On the exposed face of a helix in the kappa-fimbriae regulatory protein from Edwardsiella sits a tryptophan, a broad, greasy ring ringed by acidic residues. The sequence used here may be only one domain of the protein.

Target sequence: MDKRIPLRSGISHFTAATRKKGRLCSGDLSENQFWLLVEISPISSEKIIDAMWEYLILGHTRKEICERIGVSNGYLSTSLGRLSYIHHIVSCLAGYYKT

The binder is a nanobody, numbered sequentially along its chain.

Starting binder: QVQLVESGGGLVQAGDSLRLSCAASGRRLSHYNVGWFRQALGKEREFVAVIMRINSETYYTDSVKGRFTISRDNAKNTVYLQMNSLKPEDTAVYYCARALKGGIFGIPYPETYDYWGQGTQVTVSS

The two are predicted to dock like this:
């Protein structure tokens, strides 16, 4: 079953309970968007970048990725969270540029 | 482990064409900025061309613009440098290199690139 936590009207950011709802998933980013986010991020580990790419772009499972690449699920999860937060901030910045 | 292997160099006459290849094992070259540098005898290694991971944007040093074309074949994990209208001043050892980051401001600087091939000689006789 899908275990979503719906956002309430008027509550849009910065709660721990809604962080999972804002996470990037496979299909959310184009390859160019992924590389733009990585470029501006502090993330520089080749292994974790490959793992995130496989998850977000190829749609591989976390288990498969972690076993093959040799990164922990916790590290991958934390890194995806960091990239997701950067994506959110970029979305906020977009309002300051022509839409 | 990353290995970059250049090939396609040789001795040609002015006006001829050559295509250099940079094949990689291990990691996908499409995840990196991949550049070509060259070093003529007695000179410093200089930037020739780069293909960026973002949008596959390409940049060239002025002396080769319009004559050289960099391209990528992701299926073969290979980057090419097509060199047309070769001149004697193009004579050099050509190196393939990759960079994880570095943006457009870092592109021309060898220090930006973290892995290098061993080079392939291109000699253009007049």
């Amino acid at each position: 079953m899908d275990k979503r936590i719906p956002l309430r009207s008027g509550i849009s950011h910065f709660t721990a309970a809604t962080r999972k709802k804002g996470r990037l998933c496979s299909g959310d980013l184009s390859e160019n968007q992924f590389w733009l986010l990585v470029e501006i991020s502090p993330i520089s580990s080749e292994k974790i970048i490959d793992a995130m790419w496989e998850y977000l772009i190829l749609g591989h499972t976390r288990k498969e990725i972690c076993e093959r690449i040799g990164v922990s699920n916790g590290y991958l999860s934390t890194s995806l969270g960091r990239l997701s937060y950067i994506h959110h901030i970029v979305s906020c910045l977009a309002g300051y540029y022509k839409t | 482990q990353v290995q970059l292997v250049e090939s396609g160099g040789g001795l040609v006459q002015a006006g001829d064409s050559l295509r250099l290849s940079c094949a990689a094992s291990g990691r996908r070259l499409s995840h990196y900025n991949v550049g070509w540098f060259r070093q003529a005898l007695g000179k410093e290694r200089e930037f020739v061309a780069v293909i960026m991971r973002i949008n596959s944007e390409t940049y060239y040093t002025d002396s080769v613009k319009g004559r050289f074309t960099i391209s990528r074949d992701n299926a073969k994990n290979t980057v090419y440098l097509q060199m047309n209208s070769l001149k004697p001043e193009d004579t050099a050892v050509y190196y393939c290199a990759r960079a994880l980051k570095g943006g457009i401001f870092g592109i021309p600087y060898p220090e930006t690139y973290d892995y290098w091939g061993q080079g392939t000689q291109v000699t253009v006789s007049s």

That tryptophan is the target's W35. Around it on the helices lie N32, L36, V38, E39, E46, D50 and W53, and a loop of S41, P42, I43 and S44 runs alongside. The site therefore offers three kinds of surface: aromatic and greasy patches, a cluster of negative charge, and a loop with exposed backbone. In the starting binder, CDR1 supplies R27, R28, H31 and Y32, which meet E46, D50 and the two tryptophans. CDR2 supplies R53, I54 and N55, which meet E39, W35, L36 and N32. CDR3 supplies R98, L100 and K101, which reach E46, S44, I49 and the loop, while the binder's D114 sits close to E46, negative beside negative. No measurements were made: structures and binding effects alike are computational predictions.

Is H31→I together with K101→I an upgrade over the best design so far, which at this point is the starting binder? H31, in CDR1, lies against the target's W35 and W53 and hydrogen-bonds to D50. K101, in CDR3, hydrogen-bonds to the backbone of V38, S41 and I43.

No, it's predicted to be a large downgrade, and the starting binder stays in place. The model settles on no reliable placement for either isoleucine, so new contacts can't be read. A likely reason is that isoleucine can't form the side-chain hydrogen bonds that both old residues make.

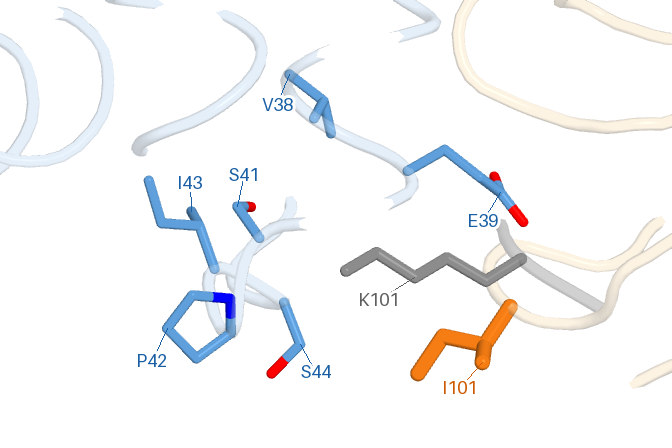
K101→I in close-up, with the old side chain gray, the new one orange, and the target's V38, E39, S41, P42, I43 and S44 blue. These views use one predicted model apiece and draw its polar contacts as dashes; the discussion ignores those that don't recur across predictions.

How would binding to the target shift if the binder took on L100→D and P110→E? Both sit in CDR3. L100 rests on the target's S44 and I49, while P110 has no lasting contact with the target.

It would likely weaken, so this candidate is set aside. Neither new side chain has a trustworthy position. Both mutations add negative charge near an already acidic site, which may be part of the trouble, though the pair can't be separated.

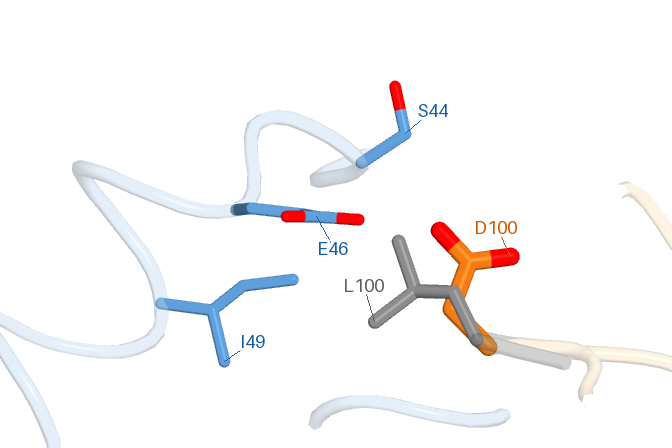
L100→D beside the target's S44, E46 and I49.

Is the variant with L100→S and G102→K an improvement over the best design so far? L100 again starts out against S44 and I49. Its CDR3 neighbour G102 only grazes the target's E39.

Yes, a predicted improvement, and both mutations are carried forward. S100 now hydrogen-bonds to E46, and K102 hydrogen-bonds to the backbone of V38, S41 and I43 while lying along V38 and E39. The binder's R53 gives up its salt bridge with E39. Probably a small polar residue and a long, positively charged one suit this acidic, polar edge, but the candidate doesn't show which matters more.

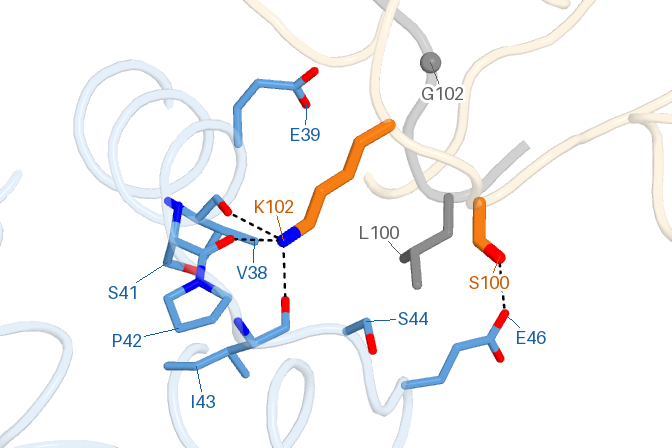
G102→K and L100→S with the target's V38, E39, S41, P42, I43, S44 and E46.

Is N55→D with G103→P an upgrade over the best design so far? N55, in CDR2, now has only light contact with the target's N32 and L36. G103, in CDR3, makes a hydrogen bond to E39 through its own backbone.

No, it's a predicted downgrade, and neither mutation is kept. D55 does gain hydrogen bonds to N32, but P103 loses the one to E39. Proline lacks the backbone N–H that other residues have, which may explain that loss; the two mutations' shares remain unknown.

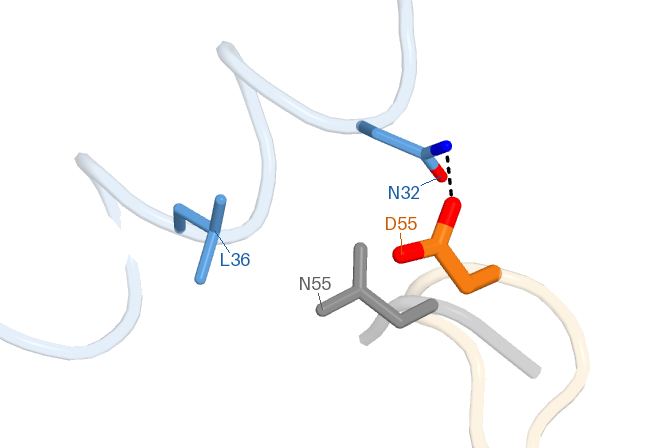
N55→D near the target's N32 and L36.

How would binding shift if the binder took on K102→G? The lysine holds the backbone of the target's V38, S41 and I43 and lies along V38 and E39.

It would likely weaken, so K102 stays. G102 merely brushes E39, and G103 loses its backbone hydrogen bond there. R53 regains its salt bridge with E39 and N55 its hydrogen bonds to N32, yet these don't appear to compensate. As the only mutation in this candidate, it suggests that the lysine itself contributes, plausibly because glycine has no side chain to reach the loop.

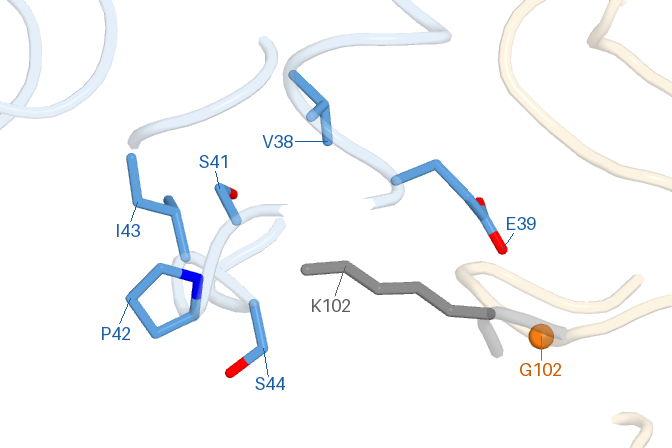
K102→G at the target's V38, E39, S41, P42, I43 and S44.

Is the N55→M variant an improvement over the best design so far? N55, in CDR2, is still only lightly in contact with the target's N32 and L36.

Yes, a predicted improvement, and M55 joins the best design so far. The methionine settles against both N32 and L36, although the binder's neighbouring I54 loses its contact with L36. A longer, greasier side chain probably covers L36 better than asparagine does.

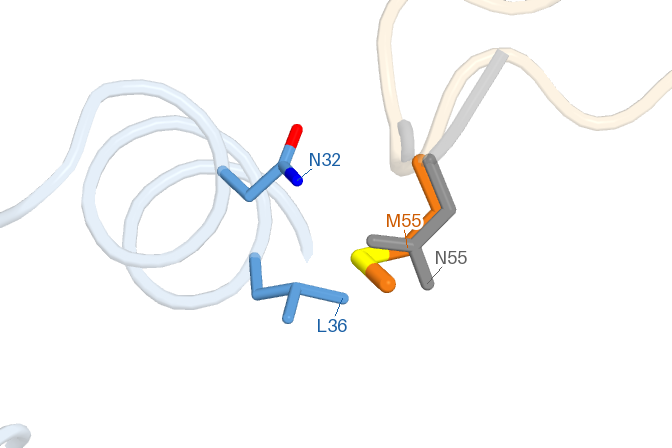
N55→M against the target's N32 and L36.

With M55 now in place, is K102→G an upgrade over the best design so far? The question returns in a new background, where K102 still hydrogen-bonds to the backbone of V38, S41 and I43 and touches V38 and E39.

No, it's again a predicted downgrade, and the lysine remains. G102 has only a faint contact with E39, and the hydrogen bonds from S100 to E46 and from G103's backbone to E39 disappear. R98 gains a salt bridge with E46, apparently not enough to make up the difference. The missing side chain is again the simplest explanation.

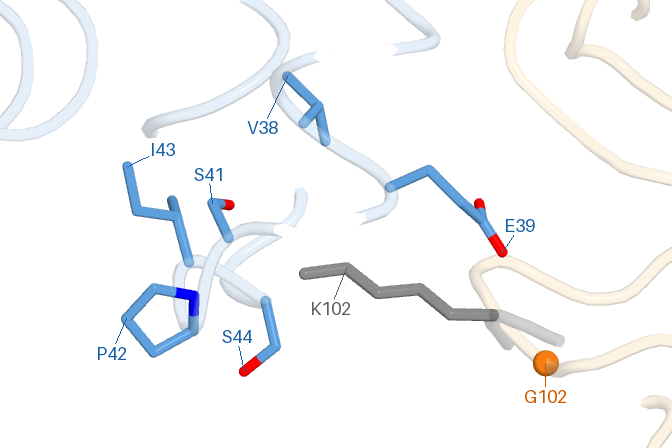
K102→G, now alongside M55, with the target's V38, E39, S41, P42, I43 and S44.

How would binding shift if the binder took on K102→N instead? The lysine's contacts are the same: the loop backbone at V38, S41 and I43, plus the sides of V38 and E39.

It would likely weaken, and K102 stays once more. N102 hardly meets E39, and S100 loses its contacts with E46. R53 recovers a salt bridge with E39 without rescuing the prediction. Asparagine is polar but shorter than lysine and uncharged, so polarity alone seems insufficient here.

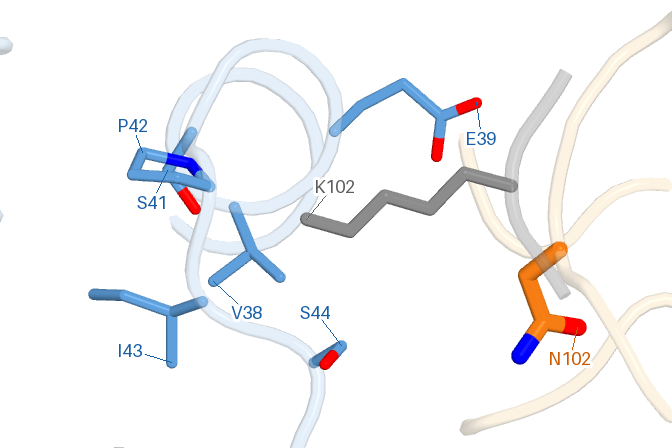
K102→N with the target's V38, E39, S41, P42, I43 and S44.

Is the variant with S100→R and K102→Y an improvement over the best design so far? S100 hydrogen-bonds to the target's E46, and K102 holds the loop backbone as before.

No, it's a large step backward in the prediction, and both mutations are dropped. R100 does form a salt bridge with E46, but Y102 finds no steady partner on the target. Tyrosine lacks lysine's positive charge, which may matter at this acidic edge; the arginine's own effect can't be isolated.

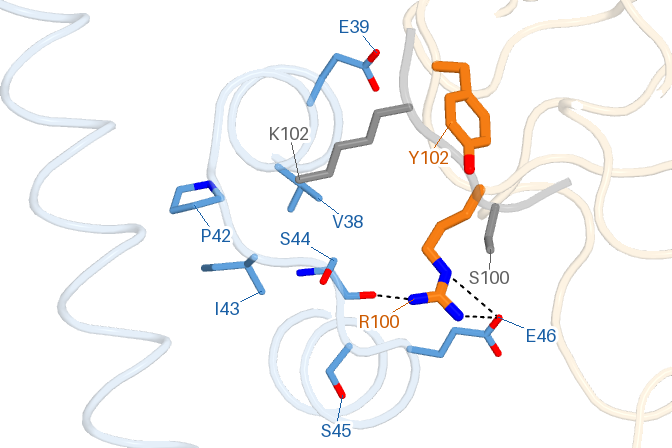
K102→Y and S100→R with the target's V38, E39, P42, I43, S44, S45 and E46.

Is I54→P an upgrade over the best design so far? I54 sits in the middle of the CDR2 contact, against the target's W35 and E39.

No, it's predicted to be a large downgrade, so the isoleucine stays. The model gives no dependable position for P54, and its contacts can't be compared. Proline's rigid ring restricts the backbone, which may disturb the loop that presents this residue.

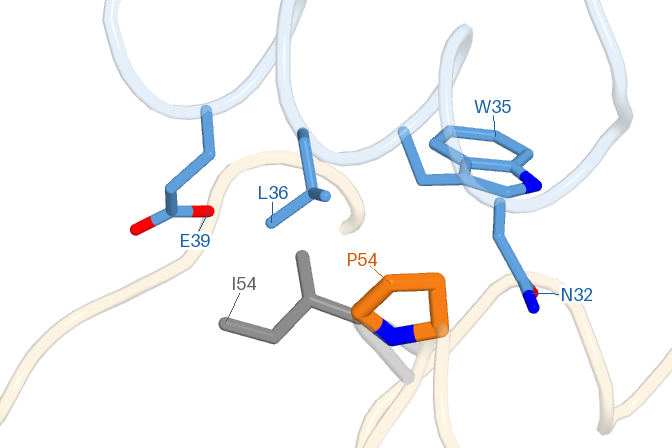
I54→P near the target's N32, W35, L36 and E39.

How would binding shift if the binder took on M55→F? M55 lies against the target's N32 and L36.

It would probably weaken by a large margin, and M55 is retained. F55 still covers N32 and L36, and even adds a backbone hydrogen bond to N32. Elsewhere, R28 loses W53 and S100 loses E46, while R53 and R98 gain salt bridges with E39 and E46. The local contacts don't explain the size of the drop; perhaps the bulkier, stiffer aromatic ring is harder to accommodate.

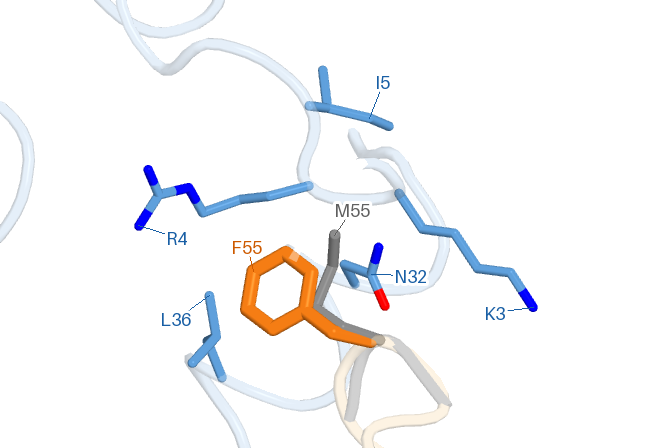
M55→F with the old binder laid onto the new pose, beside the target's K3, R4, I5, N32 and L36.

Is the I104→L variant an improvement over the best design so far? I104, in CDR3, has no steady contact with the target.

No, it's predicted to be on par, and the isoleucine is kept. L104 makes no steady contact either. Swapping one greasy residue for another of the same size, away from the target, plausibly changes little.

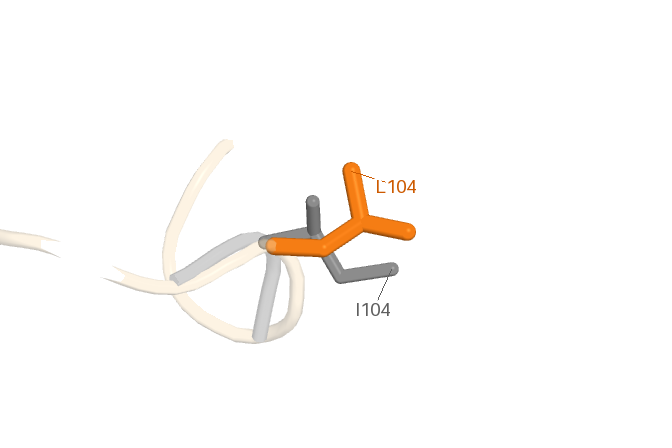
I104→L, with no target residue close enough to be drawn.

Is R28→G with Y32→H an upgrade over the best design so far? Both are in CDR1. R28 rests on the target's W53, and Y32 hydrogen-bonds to E46.

No, it's a predicted downgrade, and the pair is discarded. G28 touches nothing steadily, while H32 leans on E46 without the hydrogen bond. S100 also loses E46, though R98 gains a salt bridge there. Losing the arginine's side chain, the tyrosine's hydrogen bond or both could be responsible.

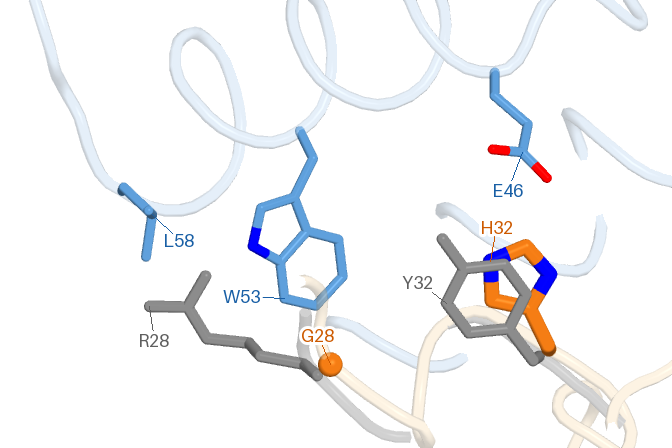
Y32→H and R28→G with the target's E46, W53 and L58.

How would binding shift if the binder took on R27→S? R27, in CDR1, forms salt bridges with the target's E46 and D50.

It would probably not shift, and the best design so far keeps its arginine. S27 has no steady contact, and S100 lets go of E46. In return, Y32 and R98 engage E46 more fully and R53 forms a salt bridge with E39. These gains may offset the lost charge pairing.

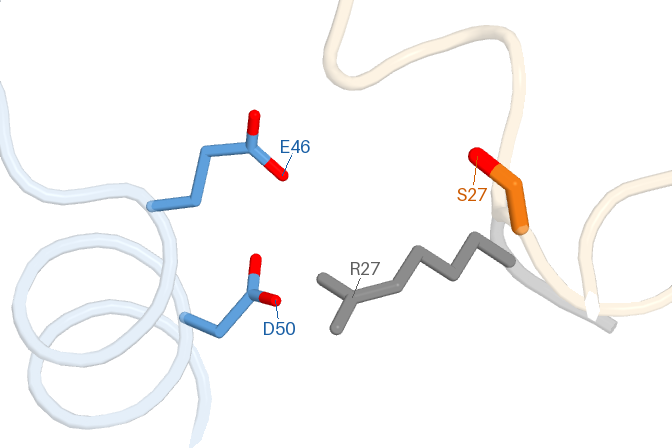
R27→S near the target's E46 and D50.

Is the variant with R27→Y and R53→I an improvement over the best design so far? R27 again pairs with E46 and D50, while R53, in CDR2, lies against the target's W35.

No, it's a large step backward in the prediction, and both arginines stay. Y27 makes no steady contact; I53 still covers W35. The candidate removes two positive charges facing an acidic surface, a plausible cost, but it can't say which replacement does the damage.

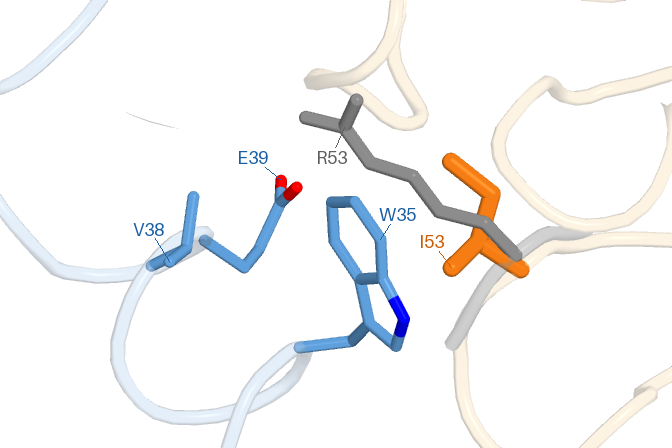
R53→I with the target's W35, V38 and E39.

Is R98→D with G103→Y an upgrade over the best design so far? Both lie in CDR3. R98 is only loosely in touch with the target's E46, and G103's backbone hydrogen-bonds to E39.

No, it's a predicted downgrade, so neither is adopted. D98 and Y103 both lack steady contacts, and R27 loses its salt bridge with D50. Reversing the charge at 98 probably sits badly beside the acidic cluster, though the tyrosine may share the blame.

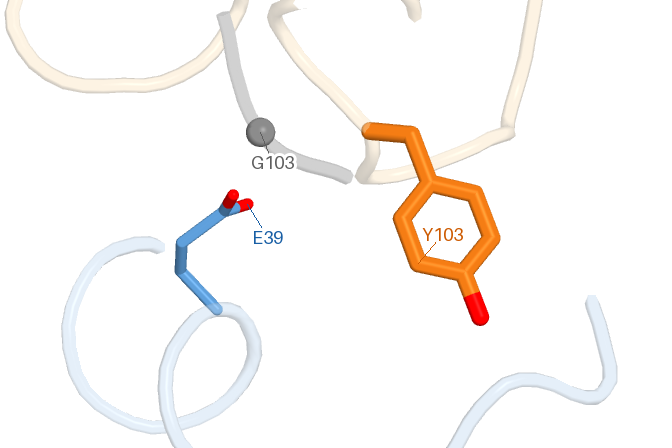
G103→Y beside the target's E39.

How would binding shift if the binder took on M55→S and K102→N? M55 covers the target's N32 and L36; K102 holds the backbone of V38, S41 and I43.

It would likely weaken by a large margin, and both old residues stay. S55 hydrogen-bonds to N32 but gives up L36, and N102 has no steady contact. R98 gains a salt bridge with E46. The candidate probably pays for losing both a greasy contact and a long charged one, in proportions it can't reveal.

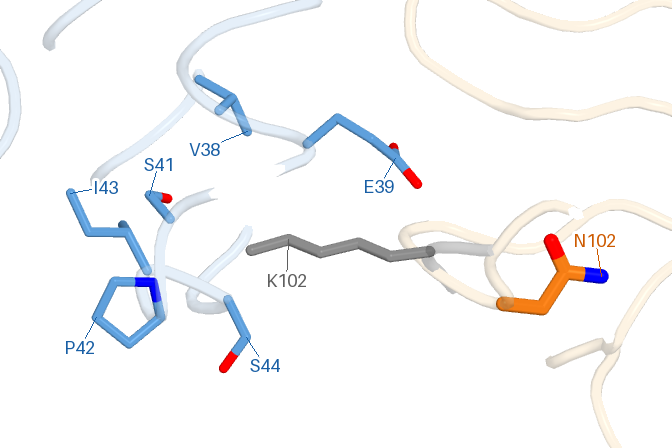
K102→N with the target's V38, E39, S41, P42, I43 and S44.

Is the variant with M52→R and I54→V an improvement over the best design so far? Both are in CDR2. M52 has no steady contact with the target, while I54 lies against W35 and E39.

Yes, a predicted improvement, and both mutations are carried forward. R52 forms a salt bridge with E39, and V54 touches W35, L36 and E39. Opposite charges meeting at E39 offer a likely reason, but the valine's share isn't known.

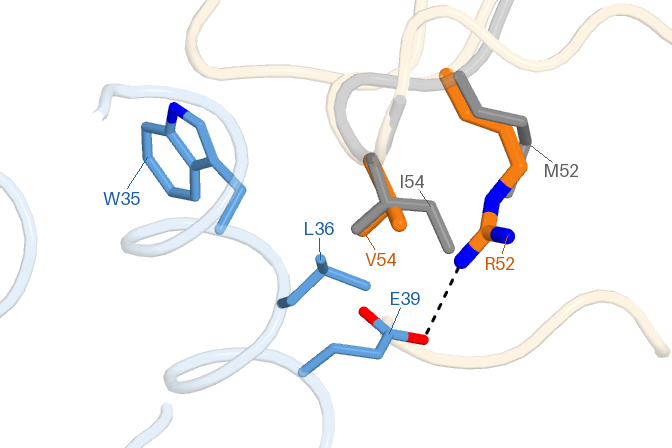
I54→V and M52→R with the target's W35, L36 and E39.

Is Y32→T with R53→K an upgrade over the best design so far? Y32 hydrogen-bonds to the target's E46 and lies against it, and R53 rests on W35.

No, it's a predicted downgrade, and neither is taken up. T32 has no steady contact, whereas K53 still covers W35 and R27 gains contact with E46. The smaller threonine probably can't replace the tyrosine's reach, but the lysine's effect remains entangled with it.

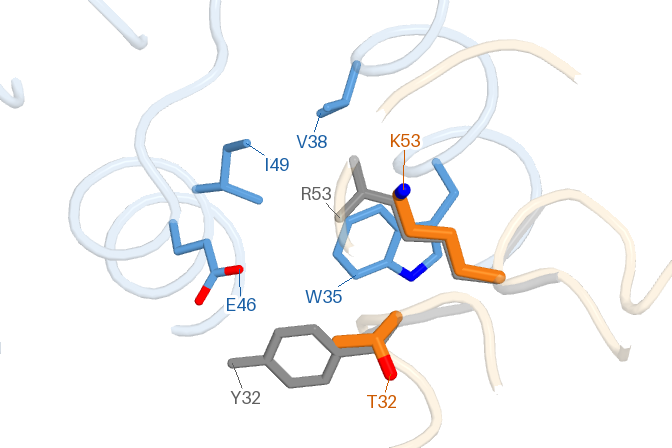
R53→K and Y32→T with the target's W35, V38, E46 and I49.

The overall best design therefore carries M52→R, I54→V, N55→M, L100→S and G102→K. It is predicted to bind far better than the starting binder, and the model is confident in its interface.

Final binder: QVQLVESGGGLVQAGDSLRLSCAASGRRLSHYNVGWFRQALGKEREFVAVIRRVMSETYYTDSVKGRFTISRDNAKNTVYLQMNSLKPEDTAVYYCARASKKGIFGIPYPETYDYWGQGTQVTVSS

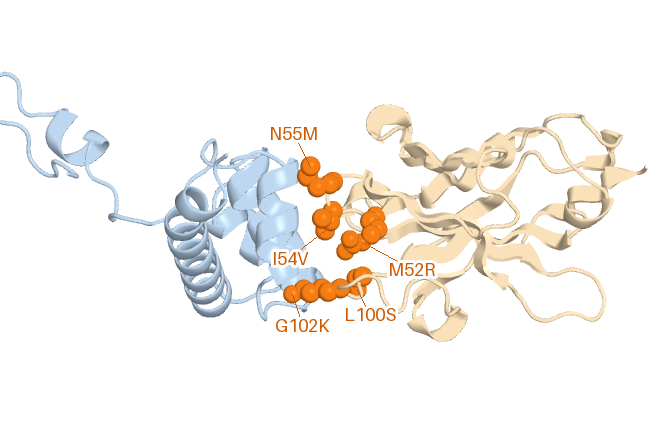
The whole final complex, target pale blue and binder pale orange, with the side chains that differ from the start shown as orange spheres.

What does this target want from a binder? The predictions most clearly favor a long, positively charged side chain at 102, able to hold the loop backbone at V38, S41 and I43. Glycine fails there twice on its own and asparagine once; tyrosine also does poorly, though alongside another mutation. At 55 they favor a flexible, greasy residue over N32 and L36. Methionine beats asparagine, and phenylalanine alone is much worse. Aspartate and serine both gain hydrogen bonds to N32 in losing candidates, so that bond is no guarantee, although each comes with a second mutation.

At 54, a compact greasy residue suits W35, and proline is best avoided. Arginine at 52 looks useful opposite E39, but its gain is shared with V54. Facing E46, serine at 100 belongs to an improved pair, while Y32 is worth keeping because both candidates that replace it lose, each with a companion change. Glycine at 103 likewise survives two paired challenges. The arginines at 28 and 53 and the histidine at 31 also look worth keeping, with the same caution.

Not every contact is equally precious: R27 can become serine with little predicted change, and I104 can become leucine. New acidic residues near E46 and D50 are a poor bet, since the candidates that place them at 98 or 100 both lose, though never as single mutations. D114 still sits close to E46 and remains untested.